Interviewer: The target is a bacterial HTH merR-type domain-containing protein: MKDNPINTEKPMFPISVIADILNVHPRTLRIYDEEKILSPKRTPKNRRLYSLNDIEKGKFIQFLTKNNGVNLAGIKIIIKLLKKLKVSPENYINIVATK

The starting minibinder is: EEEEEEEEEEEEEEDLEEFRKEMRNIVKDGEENIATLRIALKILREQLKISEDTRQKRRLRRYIRAVEKELRKAEEKEEQ

Designer: All structures and changes in binding here are predictions, not measurements.

Interviewer: Would the N33T, Q56V, L60W mutant be a stronger or a weaker candidate for binding?

Designer: Far weaker, by prediction. Originally, N33 in binder helix 2 grazes target N71, while Q56 and L60 in helix 3 graze target L85. The mutant cannot be placed reliably on the target, so contacts cannot tell us which substitution is responsible.

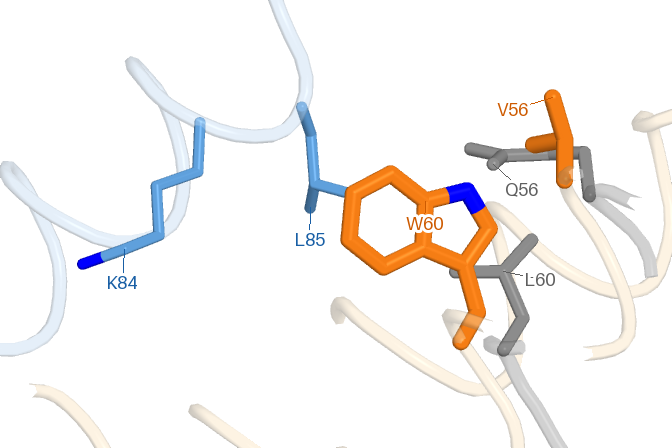
L60W and Q56V near target K84 and L85, with old side chains gray, new ones orange and target residues blue. Dashes in these pictures mark polar contacts in a single prediction; the description keeps to bonds found in a majority of the models.

Interviewer: Do T36F, K42Y and Q47A make the association less stable?

Designer: Yes, the modelled association is less stable. In helix 2, T36 originally rests against target G74 and I78, K42 against V96 and T98, and Q47 near L85, V87 and I95. The mutant sits elsewhere, with F36 against target N7, K10, M12 and L52. Perhaps the aromatic rings do not fit the original site.

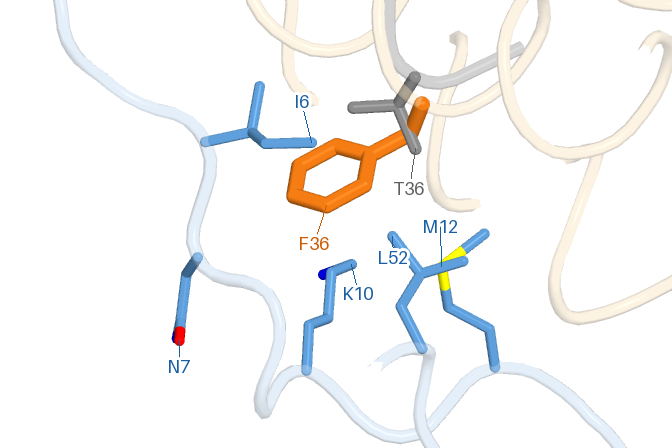
T36F with target I6, N7, K10, M12 and L52, the old binder laid onto the new pose.

Interviewer: True or false: F19M, E22F and Y63H change binding very little.

Designer: False; predicted binding deteriorates sharply. In helix 1, light contacts become closer ones, M19 with target L81 and F22 with target I77 and K80, while H63 loses tyrosine's faint contact with target K84. The added packing does not explain the loss, though removing an acid near K80 may contribute.

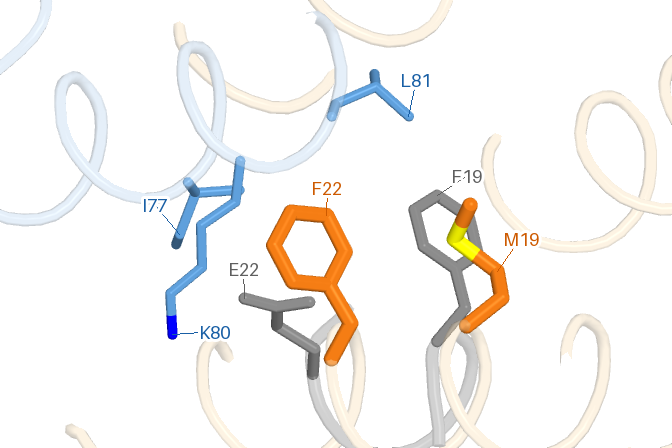
E22F and F19M beside target I77, K80 and L81.

Interviewer: Is binding preserved, improved or reduced following Q47V?

Designer: Preserved, in the prediction. This helix 2 glutamine skims target L85, V87 and I95, whereas valine settles against L85. That hydrophobic contact brings no clear benefit, so the starting design remains the current lead.

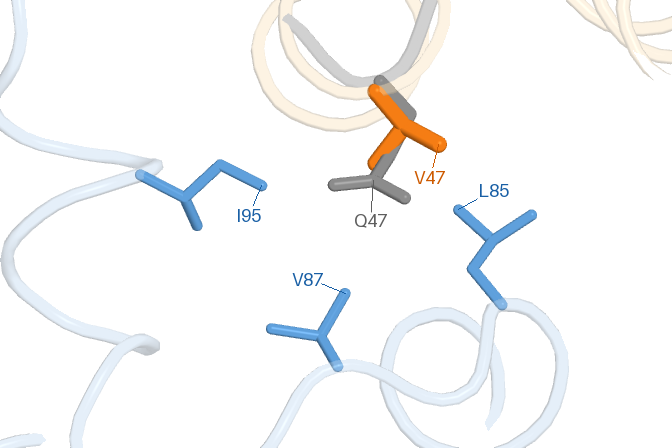
Q47V beside target L85, V87 and I95.

Interviewer: Would E32N make a stronger or a weaker candidate?

Designer: Stronger, the prediction suggests. The glutamate, in a binder loop, has no lasting partner on the target. Asparagine hydrogen-bonds to the backbone of target G69 and lies against N71, plausibly because its amide can donate a hydrogen bond where a carboxylate cannot. Binder E31 also gains a backbone hydrogen bond to N71, and binder F19 meets target L81. This mutant becomes the current lead.

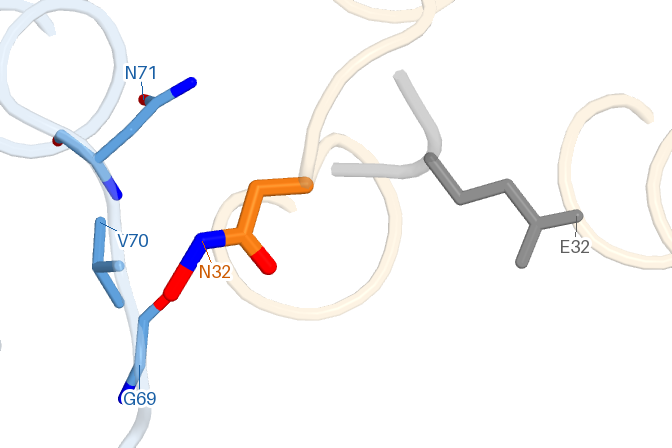
E32N beside target G69, V70 and N71.

Interviewer: Does K42M make the association less stable?

Designer: Yes, it is predicted to. Lysine lies along target V96 and T98 and hydrogen-bonds to the T98 backbone. Methionine touches V96 and K99, but its side chain cannot donate that bond, which may explain the drop. Binder F19 and E46 also lose their packing against target L81 and T98, respectively.

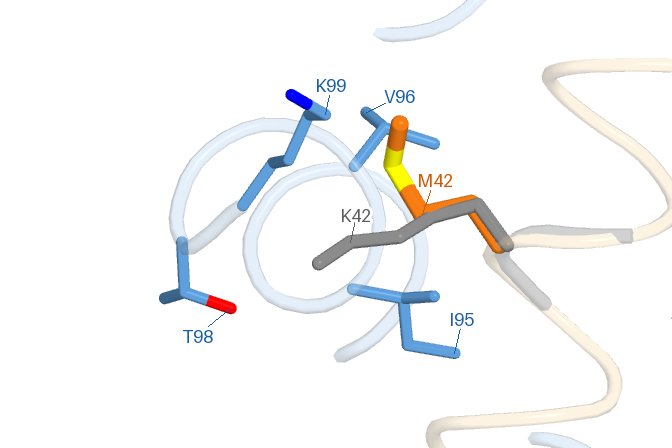
K42M beside target I95, V96, T98 and K99.

Interviewer: True or false: M23A, I39M and L44Y leave binding much like the current lead's.

Designer: False; computed binding deteriorates. A23 gives up a faint contact with target I77. M39 keeps isoleucine's target partners, L64, N68, I78 and V96, and Y44 reaches target L85 as well as L81. The F19 and E31 contacts that came with E32N disappear, which may matter, but no single substitution can be blamed.

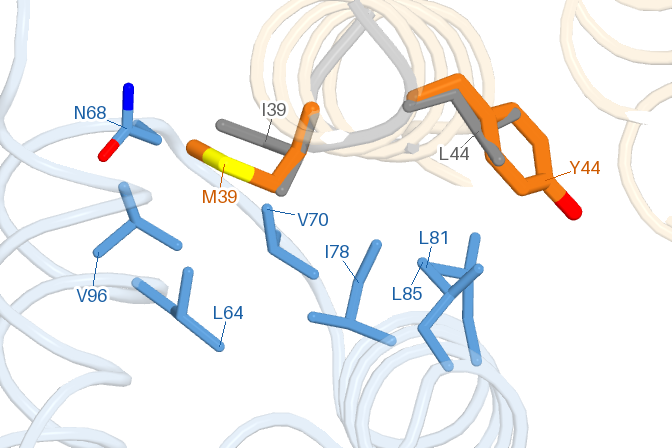
I39M and L44Y among target L64, N68, V70, I78, L81, L85 and V96.

Interviewer: Is binding preserved, improved or reduced after E18F?

Designer: Greatly reduced, as modelled. E18 in helix 1 forms a salt bridge with target K80, which phenylalanine only brushes. Binder E22 also loses its packing against K80. Binder D15 gains a salt bridge with target K84, but that apparently cannot replace the charge pairing at K80.

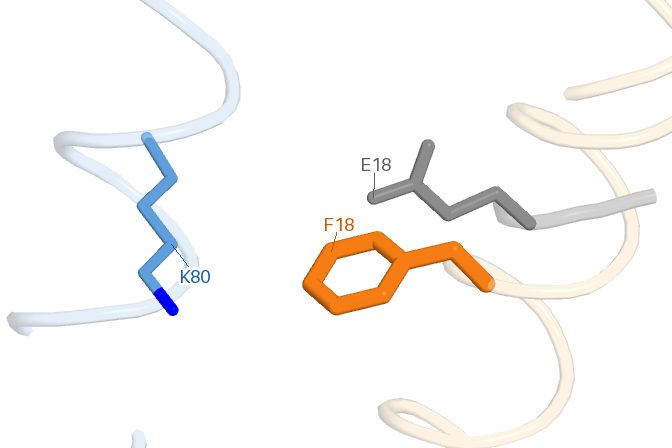
E18F beside target K80.

Interviewer: Would V27G, E46N and L60Y give a stronger or a weaker candidate?

Designer: A much weaker one is predicted. N46 keeps glutamate's contact with target I95 but loses T98, while Y60 sits more closely against target L85. Position 27 has no persistent target contact either way, though glycine could destabilize helix 1. These effects cannot be separated.

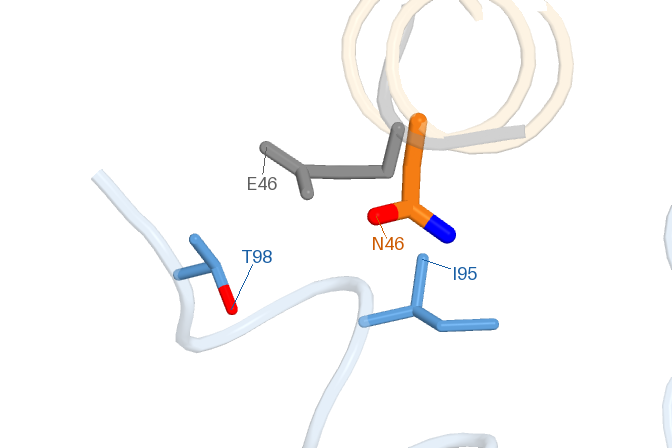
E46N beside target I95 and T98.

Interviewer: Does Y63F make the association less stable?

Designer: No, computed stability is about the same. Without its hydroxyl, this helix 3 ring goes from grazing target K84 to resting against it, and binder D15 pairs with that lysine. Binder N32 loses its packing against target N71, possibly offsetting those gains. The substitution is not kept.

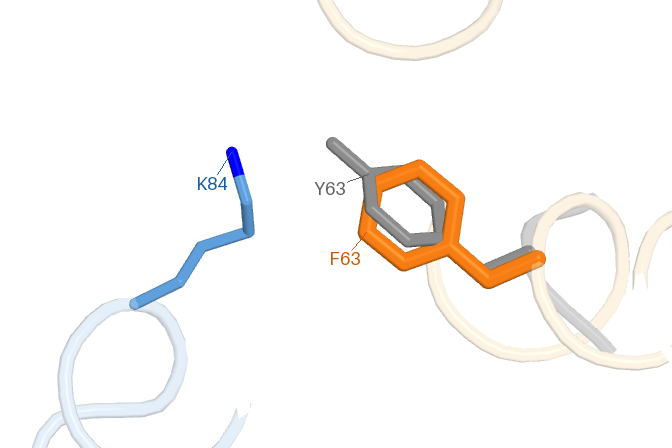
Y63F beside target K84.

Interviewer: True or false: I26F, L44F and E46D change binding very little.

Designer: False; predicted binding is far worse. I26, L44 and E46 normally meet target I77, L81 and the I95/T98 pair, respectively. Now the binder relocates, with F26 against target K10 and M12, F44 against F13, V17 and I21, and D46 unengaged. The larger rings may fit the original surface poorly.

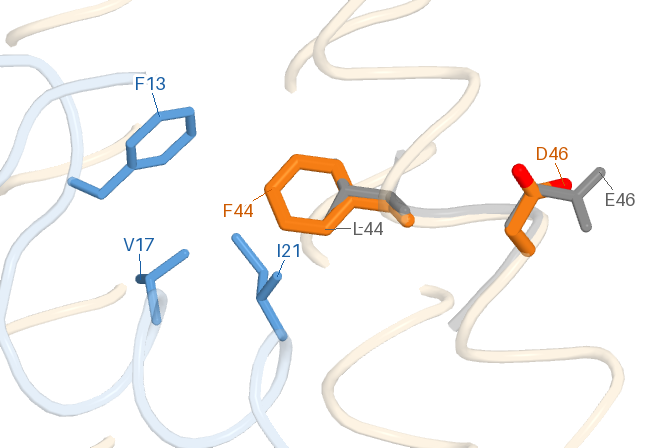
L44F and E46D with target F13, V17 and I21, the old binder laid onto the new pose.

Interviewer: Is binding preserved, improved or reduced with A35S?

Designer: It is expected to be preserved. This helix 2 alanine lightly touches target N68 and V70. Serine adds a hydrogen bond to the N68 backbone, but binder N32 loses its packing against target N71. It looks like an even trade, and the current lead stays unchanged.

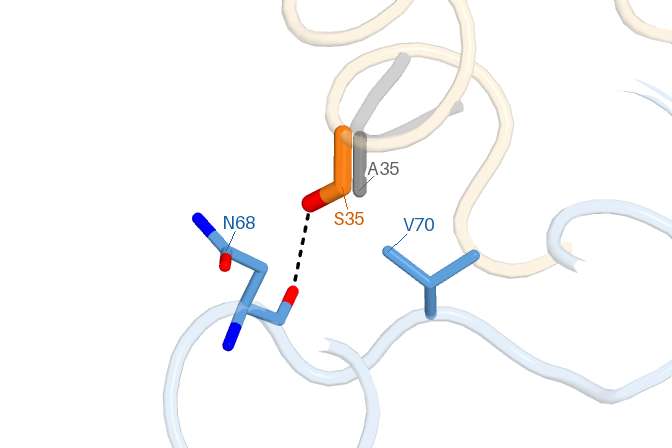
A35S beside target N68 and V70.

Interviewer: Would the E22D, A40I, R59H mutant be stronger or weaker?

Designer: Stronger, according to the prediction. D22 keeps the salt bridge to target K80 while shifting its packing from K80 to I77. In helix 2, where alanine only skims target L81, I40 reaches target I78, plausibly filling hydrophobic space. H59 drops arginine's slight contact with target K84, perhaps easing repulsion. Binder N32 and T36 also gain packing against target G69 and V70, though contacts with N71 fade. No substitution earns the credit alone, and all three join E32N in the current lead.

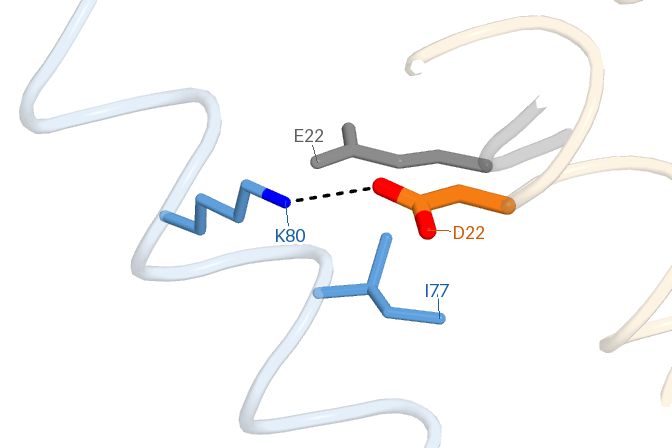
E22D beside target I77 and K80.

Interviewer: Do D22R, E31N and I40L make the association less stable?

Designer: Yes, modelled stability falls. R22 puts a positive charge near target K80 in place of a salt bridge, and binder E18 loses its own bridge to K80. N31 grazes target N71 as glutamate does, and L40 reaches target I77 and L81 besides I78. Repulsion is a likely cause, though it is not isolated here.

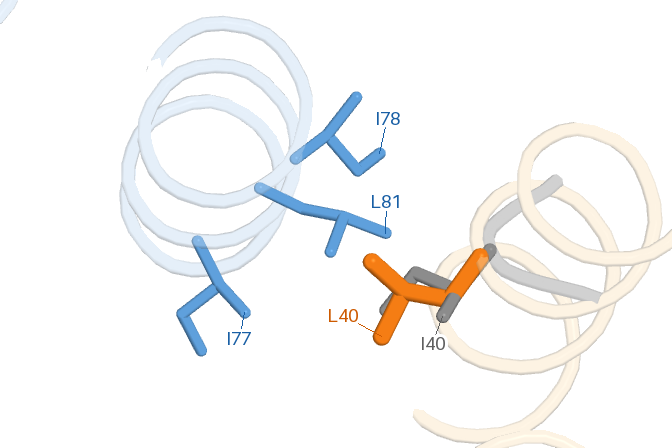
I40L beside target I77, I78 and L81.

Interviewer: True or false: K42N changes binding very little.

Designer: False; predicted binding drops steeply. Asparagine hydrogen-bonds to the backbone of target I95, V96 and T98, yet loses lysine's packing against V96 and T98. Taken with K42M, this suggests the site favors a long nonpolar stem together with a charged, hydrogen-bonding tip.

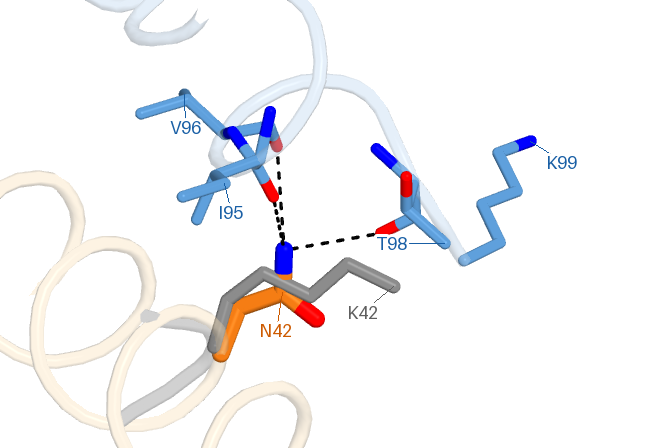
K42N beside target I95, V96, T98 and K99.

Interviewer: Is binding preserved, improved or reduced following A35W, K42R and Q47L?

Designer: Heavily reduced, by prediction. W35 leans on target G69, where alanine only grazes N68. R42 bonds to the backbone of target V96 instead of T98 and loses lysine's packing, while L47 keeps the contact with target I95. Binder I39 loses target L64, and binder I43 loses L81 and L82, though both find other partners. Added bulk may be shifting helix 2.

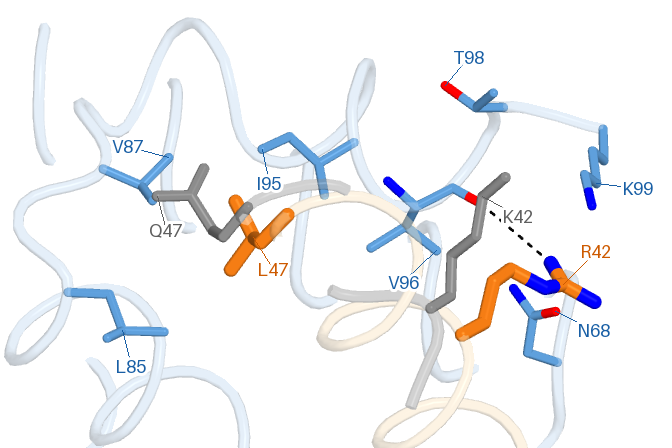
K42R and Q47L with target N68, L85, V87, I95, V96, T98 and K99.

Interviewer: Which design comes out best overall?

Designer: The one carrying E22D, E32N, A40I and R59H. It is predicted to bind better than the starting design, with a confidently modelled interface: EEEEEEEEEEEEEEDLEEFRKDMRNIVKDGENNIATLRIILKILREQLKISEDTRQKRHLRRYIRAVEKELRKAEEKEEQ

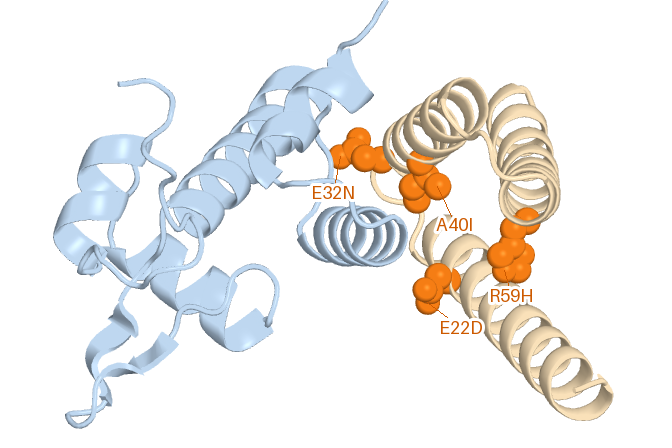
The final complex, target pale blue and binder pale orange, with the E22D, E32N, A40I and R59H side chains as orange spheres.

Interviewer: What does this target want from a binder?

Designer: The predictions favor an aliphatic face on helix 2, with I39, I40, I43 and L44 covering target L64, I78, L81, L82, I95 and V96, and a compact T36 by target G74. From helix 1, F19 and I26 add hydrophobic cover for target L81 and I77.

Around that core, they favor acids at binder positions 18 and 22 facing target K80, with D15 pairing with target K84. Asparagine at 32 suits the backbone of target G69. Lysine at 42 both packs and hydrogen-bonds near the target's C terminus, alongside binder E46 and Q47.

They argue against replacing K42 or removing the acids near K80. Aromatic residues at 26, 36 or 44 also call for caution, although these appear only alongside other substitutions. Extra contacts at the rim, at 35, 47 or 63, bring no predicted gain by themselves.